The binder covers a surface on a bacterial helix-turn-helix transcriptional regulator where a largely nonpolar stretch of helix meets neighbouring strands and loops bearing several charged side chains. The binder itself is a helical miniprotein of 81 residues.

Target sequence: MPATKSAYAQLEDVVGCKWSVSVLCAVAAGINRPGALERHIKGISTKVLSERLRKLTAFGLLAKHVFTELPPRTEYALTPNGLKLVSIIEQIKLLEGEIRSSETEMAALAARPQRQSTP

Starting binder: SSREEAERIKRFIEEISKAESDEEVRRLTRKFGMDKRLAAKAIYKLGLLMVKDEASYQRYLRIRRAANRIGEEIDRERAAQ

A model of the two together, with the target as the first chain:
């Protein structure tokens, strides 16, 4: 039987694509229209942005809303899972900062004269 | 200051969570001077707090739309000054 793809591997595949986290975080920051997202996320092409929005929507992290204005206005919102995921991403960023601070602290500690260890 | 901004967001969230109409959401958003950036920041935090089920998610979406609209208006008004 083919290998079963874990829930974590599926999430990793979705958020590991270039720009996916940037799109999620921009929507969380209120940048919710395709044109505004393209202007906000430097270096993303229209084609790549459209693909990312489709993928994130299909995975259930974004919801697409089309309003019947003239011309029609398209907006994206975080779903309940999208809200939770962005919260997790923010915690990961905080943890990364703590790890870097800890590495700096450990490097500084290692440069100091050594305490005599007890037997 | 970022401390003053965080306190303004906190107070806004406390009041807007009790809002029962789009009109009240719009009034509160203006009262607190929540431009697009601040409104989005506050509404994201509100979403984390209030969304438990489909009903609360739909209420969150209505609040988000009403608040973001006023935030856009505030941005436009300030750009015109």
């Amino acid at each position: 039987m083919p290998a079963t793809k874990s829930a974590y591997a599926q999430l990793e595949d979705v958020v590991g694509c270039k720009w996916s986290v940037s799109v999620l975080c921009a929507v969380a920051a209120g940048i919710n229209r395709p044109g505004a997202l393209e202007r906000h996320i430097k270096g993303i092409s229209t084609k790549v942005l459209s693909e990312r929005l489709r993928k994130l929507t299909a995975f259930g992290l974004l919801a697409k809303h089309v309003f019947t204005e003239l011309p029609p206005r398209t907006e994206y919102a975080l779903t309940p899972n999208g809200l939770k995921l962005v919260s997790i991403i923010e915690q990961i960023k905080l943890l990364e900062g703590e790890i870097r601070s800890s590495e700096t602290e450990m490097a500084a500690l290692a440069a100091r004269p050594q305490r005599q260890s007890t037997p | 200051s970022s401390r003053e901004e965080a306190e303004r967001i906190k107070r806004f969230i406390e009041e807007i969570s009790k809002a029962e109409s789009d009109e009240e959401v719009r009034r509160l958003t203006r009262k607190f001077g929540m431009d697009k950036r601040l409104a989005a920041k506050a509404i994201y935090k509100l979403g984390l707090l209030m969304v438990k089920d489909e009903a609360s998610y739909q209420r969150y979406l209505r609040i988000r739309r009403a608040a973001n609209r006023i935030g856009e208006e505030i941005d436009r008004e300030r750009a015109a000054q």

The structures and binding outcomes here are all predictions, with no affinity measurements behind them. Each variant is built on, and compared with, the parent sequence, meaning the best design up to that point.

For the Y57L variant, we'd expect binding to be far weaker than the parent's. Tyr57, in the binder's fourth helix, hydrogen-bonds to the backbone of target Leu78 and rests against Thr79 and Pro80. Leucine has neither the hydroxyl nor the flat ring, and the variant has no reliably modelled pose.

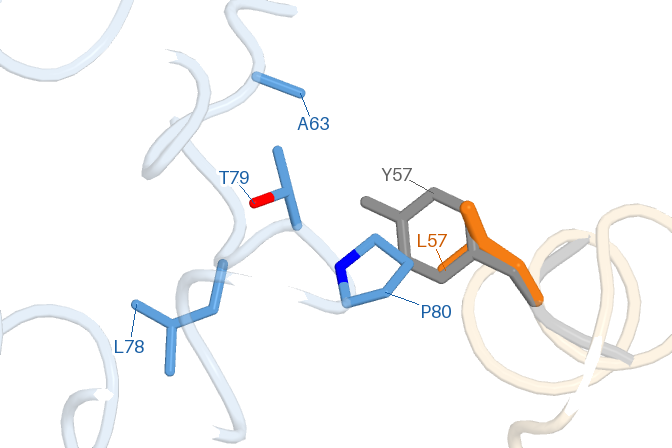
Y57L overlaid on the earlier pose near target Leu78, Thr79 and Pro80, with the old side chain gray, the new one orange and target residues blue. In every panel, a dashed line is a polar contact in that particular model; the text goes by what most predictions agree on, which may be fewer bonds.

Probably, Y57M, R65Y and E72D together leave the binder holding the target much less tightly. Methionine cannot reproduce the Tyr57 hydrogen bond, and tyrosine cannot replace the salt bridge from binder Arg65 to target Glu75. Binder Glu72 only grazes target Arg73 in the parent. No dependable pose emerges, and the three effects cannot be separated.

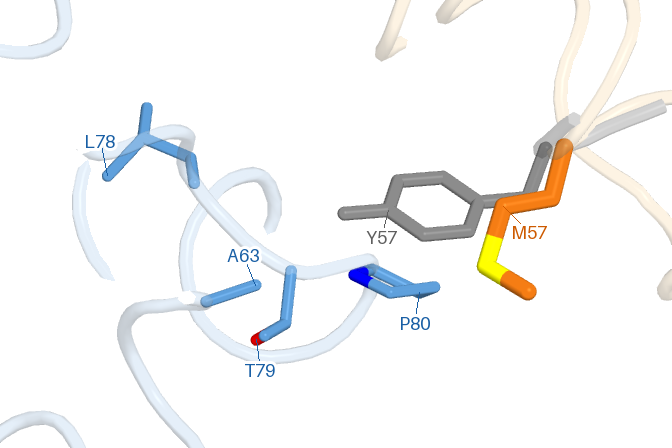
Y57M overlaid on the earlier pose, with target Ala63, Leu78, Thr79 and Pro80.

Y57R is predicted to be very unfavorable for binding. Arginine can donate hydrogen bonds, but it brings a flexible, charged chain to the spot where a ring lay against target Pro80. The placement of the binder becomes uncertain, suggesting that a donor alone is not enough.

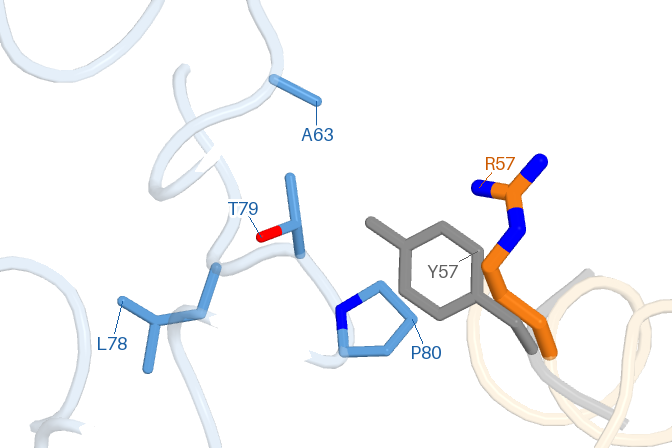
Y57R overlaid on the earlier pose beside target Leu78, Thr79 and Pro80.

With Y44Q, G47D and R65Y, we'd expect much weaker binding than the parent's. Tyr44, in the binder's third helix, lies against target Leu78, Leu83 and Val86 and hydrogen-bonds to the Ser87 backbone. Glutamine gives up that aromatic surface, aspartate adds charge where Gly47 skims target Leu83, and the Arg65 salt bridge is again removed. Any of these could explain why no convincing complex is found.

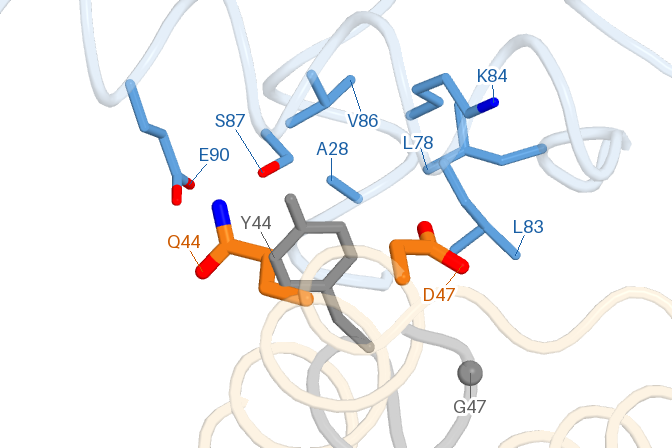
Y44Q and G47D overlaid on the earlier pose, with target residues including Leu78, Leu83, Val86 and Ser87.

R64N probably leaves the binder gripping the target more tightly. Arg64, in the fourth helix, only brushes target Asn32, Glu75, Tyr76 and Ala77, and asparagine makes no lasting contact. Elsewhere, binder Lys36 gains a hydrogen bond to the target's Gly30 backbone, and binder Arg69 pairs with target Glu69, though it also nears the like-charged Arg73. Removing a long, poorly engaged side chain may let its neighbours settle. R64N joins the parent sequence.

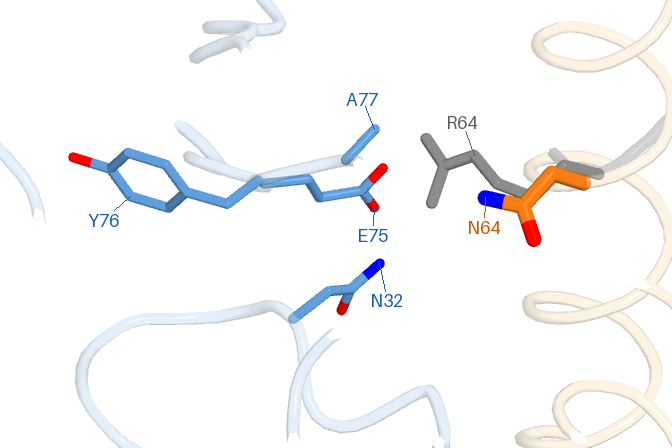
R64N with target Asn32, Glu75, Tyr76 and Ala77.

D53N is strongly unfavorable for predicted binding. Asp53 sits in the loop between the binder's third and fourth helices and has no persistent contact with the target, yet asparagine leaves the pose unresolved. The contacts do not explain this, although the charge might help organize the loop.

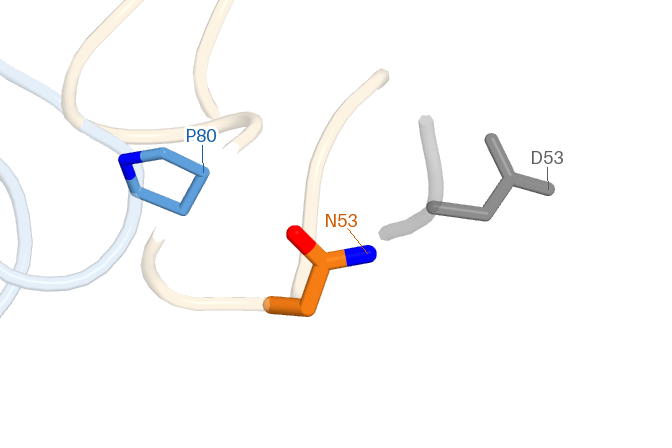
D53N overlaid on the earlier pose, with target Pro80.

For R65E, we'd expect binding to fall far below the parent's. Like the arginine, the glutamate lies against target Phe67, and it adds a salt bridge to Arg73. However, the bridges from binder Arg69 to target Glu75 and from binder Glu72 to target Arg73 disappear. The reversed charge seems to disrupt a network worth more than the new pair.

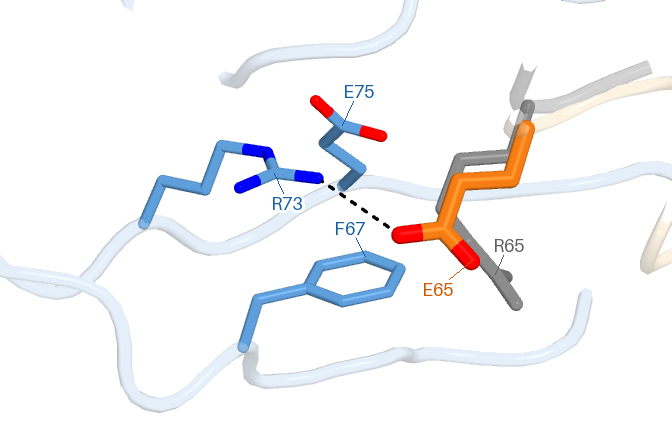
R65E with target Phe67, Arg73 and Glu75.

Combining K36E, L61G and R69K probably loosens binding a great deal. In the parent, binder Lys36 bonds to the target's Gly30 backbone, Leu61 lightly touches target His65 and Ala77, and Arg69 bridges to target Glu69 and Glu75. The variant has no trustworthy pose. Reversing a charge, putting flexible glycine in a helix and shortening a basic side chain could each contribute.

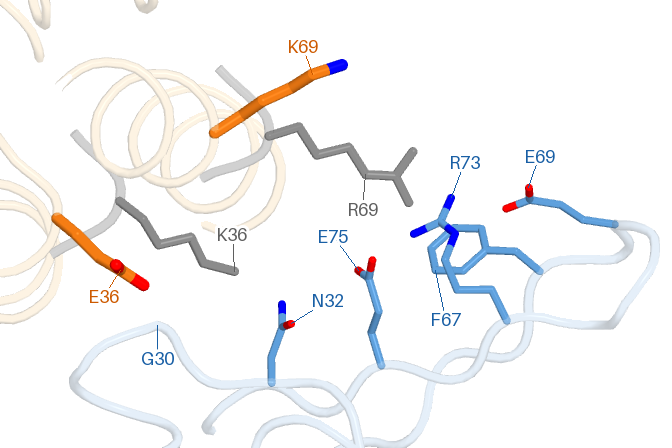
R69K and K36E, with target residues including Gly30, Glu69, Arg73 and Glu75.

Y57F is predicted to be highly unfavorable for binding. Phenylalanine keeps the ring that lay against target Thr79 and Pro80 and lacks only the hydroxyl, yet the binder cannot be placed with confidence. This points to the hydrogen bond with the target's Leu78 backbone as a key part of what Tyr57 provides.

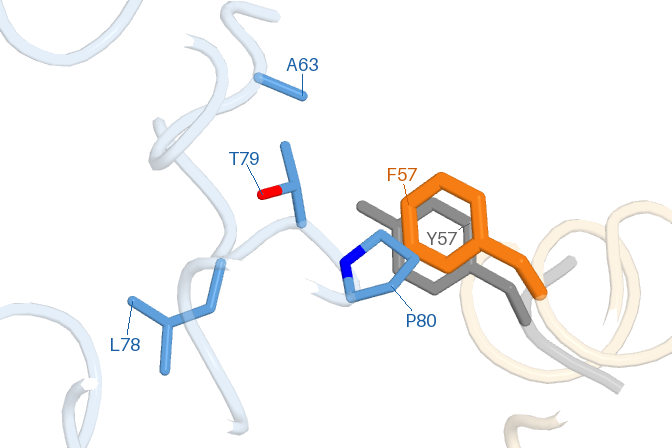
Y57F with target Ala63, Leu78, Thr79 and Pro80.

For the variant with N68H, R69K and E72D, we'd expect weaker binding than the parent's. Where binder Asn68 only grazed target Gly30, histidine packs against Ala29 and Gly30 and bonds to the Ala29 backbone. Binder Arg65 also regains its bridge to target Glu75. But Lys69 and Asp72 keep their charges while losing their salt bridges, perhaps for lack of reach. Binder Lys36 loses its hydrogen bond too, and Tyr44 comes away from target Leu78 and Leu83.

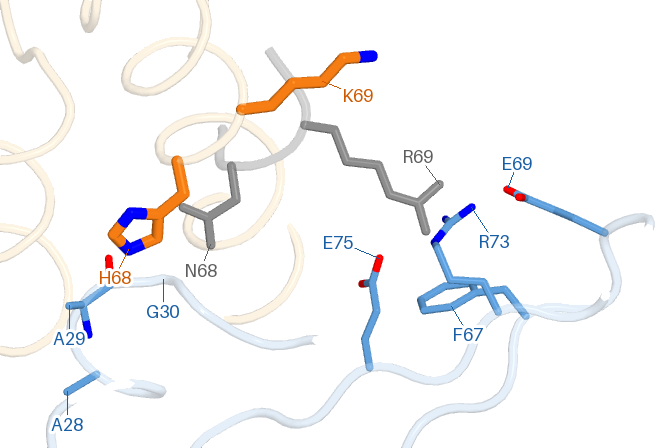
R69K and N68H, with target residues including Ala29, Gly30, Glu69, Arg73 and Glu75.

Probably, R69H leaves the binder attached much less tightly. Histidine, shorter and mostly uncharged, keeps none of the arginine's contacts with target Glu69, Glu75 and Arg73. The bridge from binder Glu72 to target Arg73 also goes, which suggests that these pairs support one another.

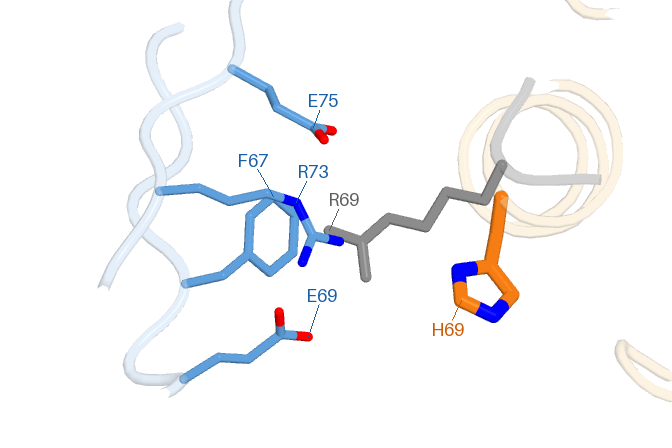
R69H with target Phe67, Glu69, Arg73 and Glu75.

L49E is favorable for predicted binding. Neither leucine nor glutamate at this position in the third helix makes steady contact with the target, so the interface offers no explanation. A polar side chain may simply suit this part of the binder better. The substitution is carried forward.

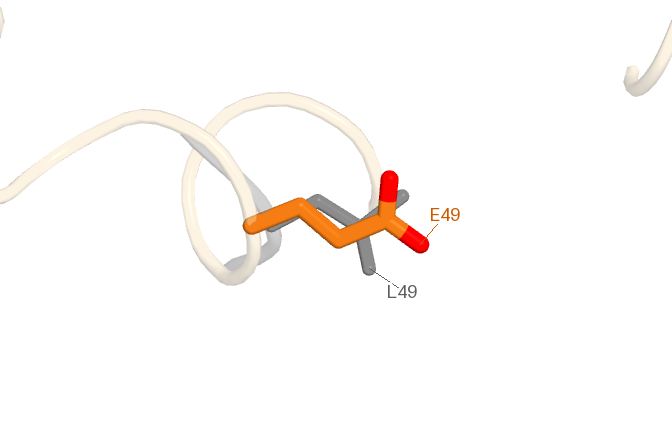
L49E, with no target residue close enough to be drawn.

With K36R, A40G and Y60W, we'd expect stronger binding than the parent's. Binder residue 36 shifts from target Gly30 to Ile31. Ala40 sat against target Ala29, whereas glycine only skims Ala28 to Gly30, and tryptophan takes over the tyrosine's contact with target Leu83. Binder Tyr44 now also reaches target Ala28, while Leu48 leaves Ser87. A closer approach of the third helix and a broader ring on Leu83 are both plausible causes, but neither is tested alone. All three substitutions enter the parent sequence.

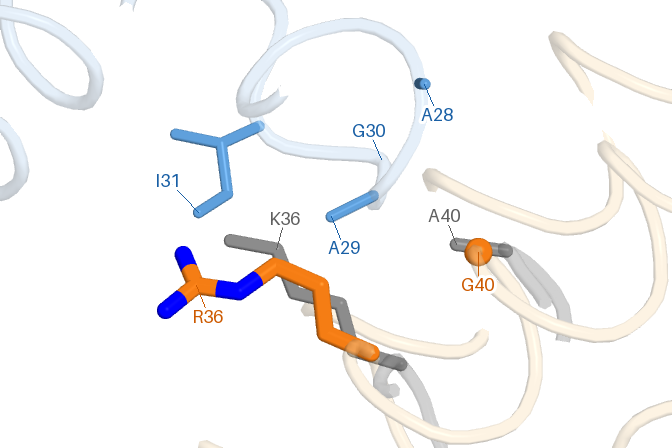
K36R and A40G with target Ala28, Ala29, Gly30 and Ile31.

R36K, Y57E and L61E together probably weaken the binder's hold severely. Residue 36 reverts to lysine, and glutamates replace both Leu61, which now rests on target His65, and Tyr57, with its bond to the target's Leu78 backbone. No credible pose results. Given the earlier variants at position 57, losing the tyrosine could be enough, though it is not isolated here.

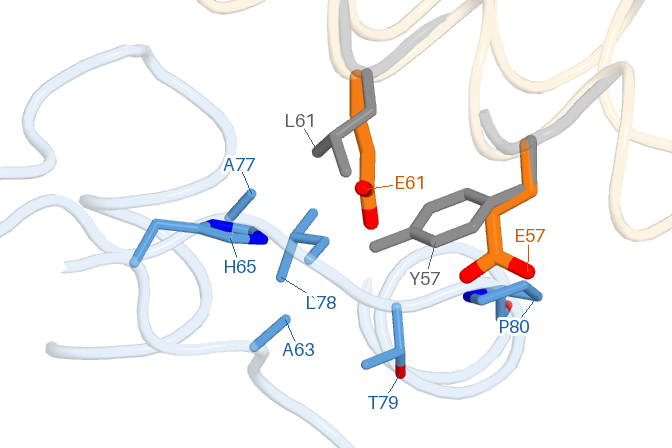
Y57E and L61E overlaid on the earlier pose, with target residues including His65, Leu78, Thr79 and Pro80.

E72K is predicted to be unfavorable for binding. In this parent, binder Glu72 forms salt bridges with target Arg33 and Arg73. Lysine trades these for a hydrogen bond to target Asn32 and brings positive charge to an already basic patch. Binder Leu48 regains target Ser87, but Leu61 loses target His65 and Arg69 loses target Glu75.

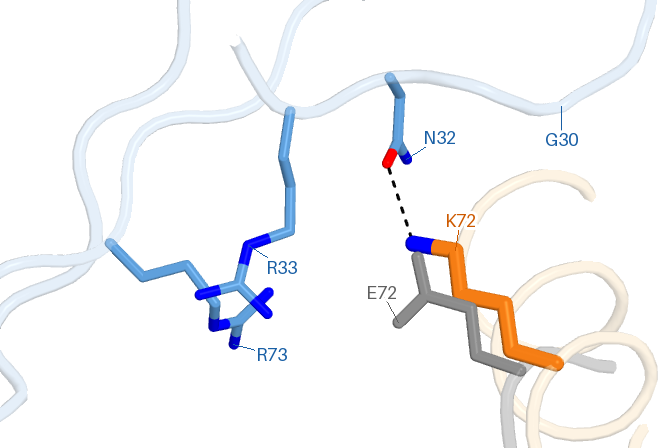
E72K with target Gly30, Asn32, Arg33 and Arg73.

For the W60H variant, we'd expect binding to be weaker than the parent's. Histidine still touches target Leu83, and binder Leu48 again meets target Ser87. The smaller, more polar ring presumably covers the leucine less well than tryptophan does.

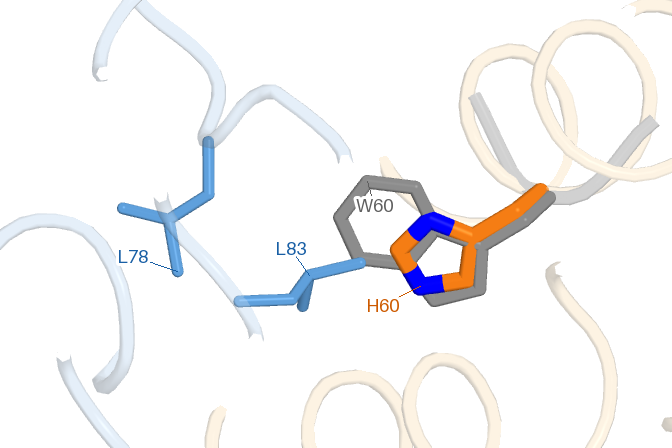
W60H with target Leu78 and Leu83.

Probably, R36Q leaves the binder holding the target about as tightly. Glutamine exchanges the arginine's packing on target Ile31 for a hydrogen bond to the Gly30 backbone, and binder Leu48 touches target Ser87 once more. Positive charge appears dispensable here. The parent keeps Arg36.

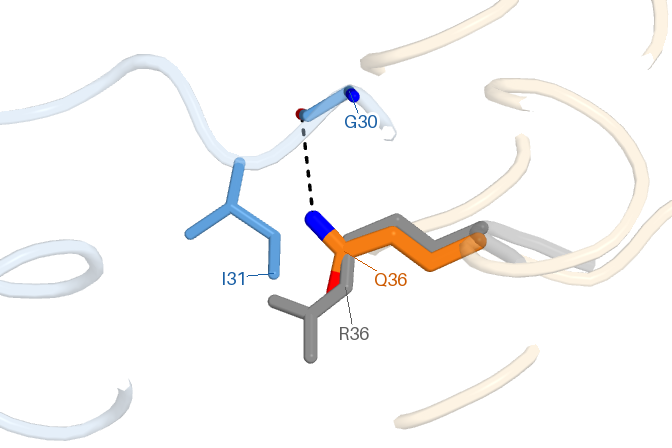
R36Q with target Gly30 and Ile31.

The best design overall carries K36R, A40G, L49E, Y60W and R64N. It is predicted to bind far better than the starting binder, and its interface is modelled with confidence.

Final binder: SSREEAERIKRFIEEISKAESDEEVRRLTRKFGMDRRLAGKAIYKLGLEMVKDEASYQRWLRINRAANRIGEEIDRERAAQ

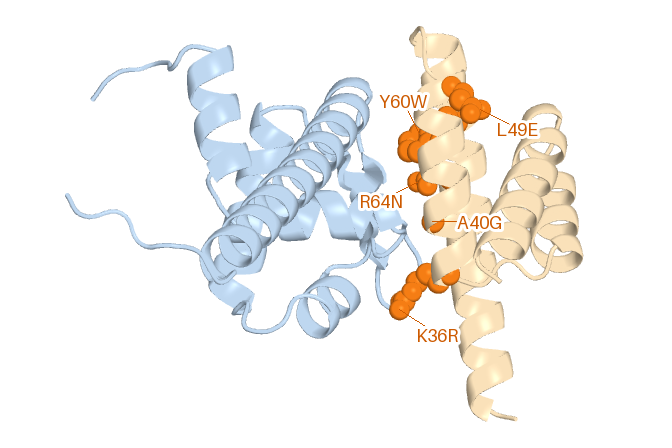
The final complex, with the target pale blue, the binder pale orange and side chains that differ from the start as orange spheres.

The predictions favor a binder that covers the target's nonpolar patch with aromatic side chains while hydrogen-bonding to its backbone. Binder position 57 calls for tyrosine, with its ring on target Thr79 and Pro80 and its hydroxyl at Leu78. Binder Tyr44 plays a similar part across target Ala28, Leu78, Leu83 and Val86, although it is never changed alone. Target Leu83 is further enclosed by binder Leu48, Val51 and a large ring at position 60, where tryptophan does better than histidine.

Along the fourth helix, the favored arrangement has binder Leu61 on target His65, Arg65 on Phe67, Arg69 reaching Glu75, and Glu72 facing Arg33 and Arg73. Binder position 36 accepts arginine or glutamine, while 64 does better with asparagine and 49 with glutamate. The changes to avoid, by these predictions, are replacing Tyr57, reversing the charge at 65 or 72, shortening Arg69, and swapping Asp53 for asparagine, even though that loop residue makes no steady contact with the target.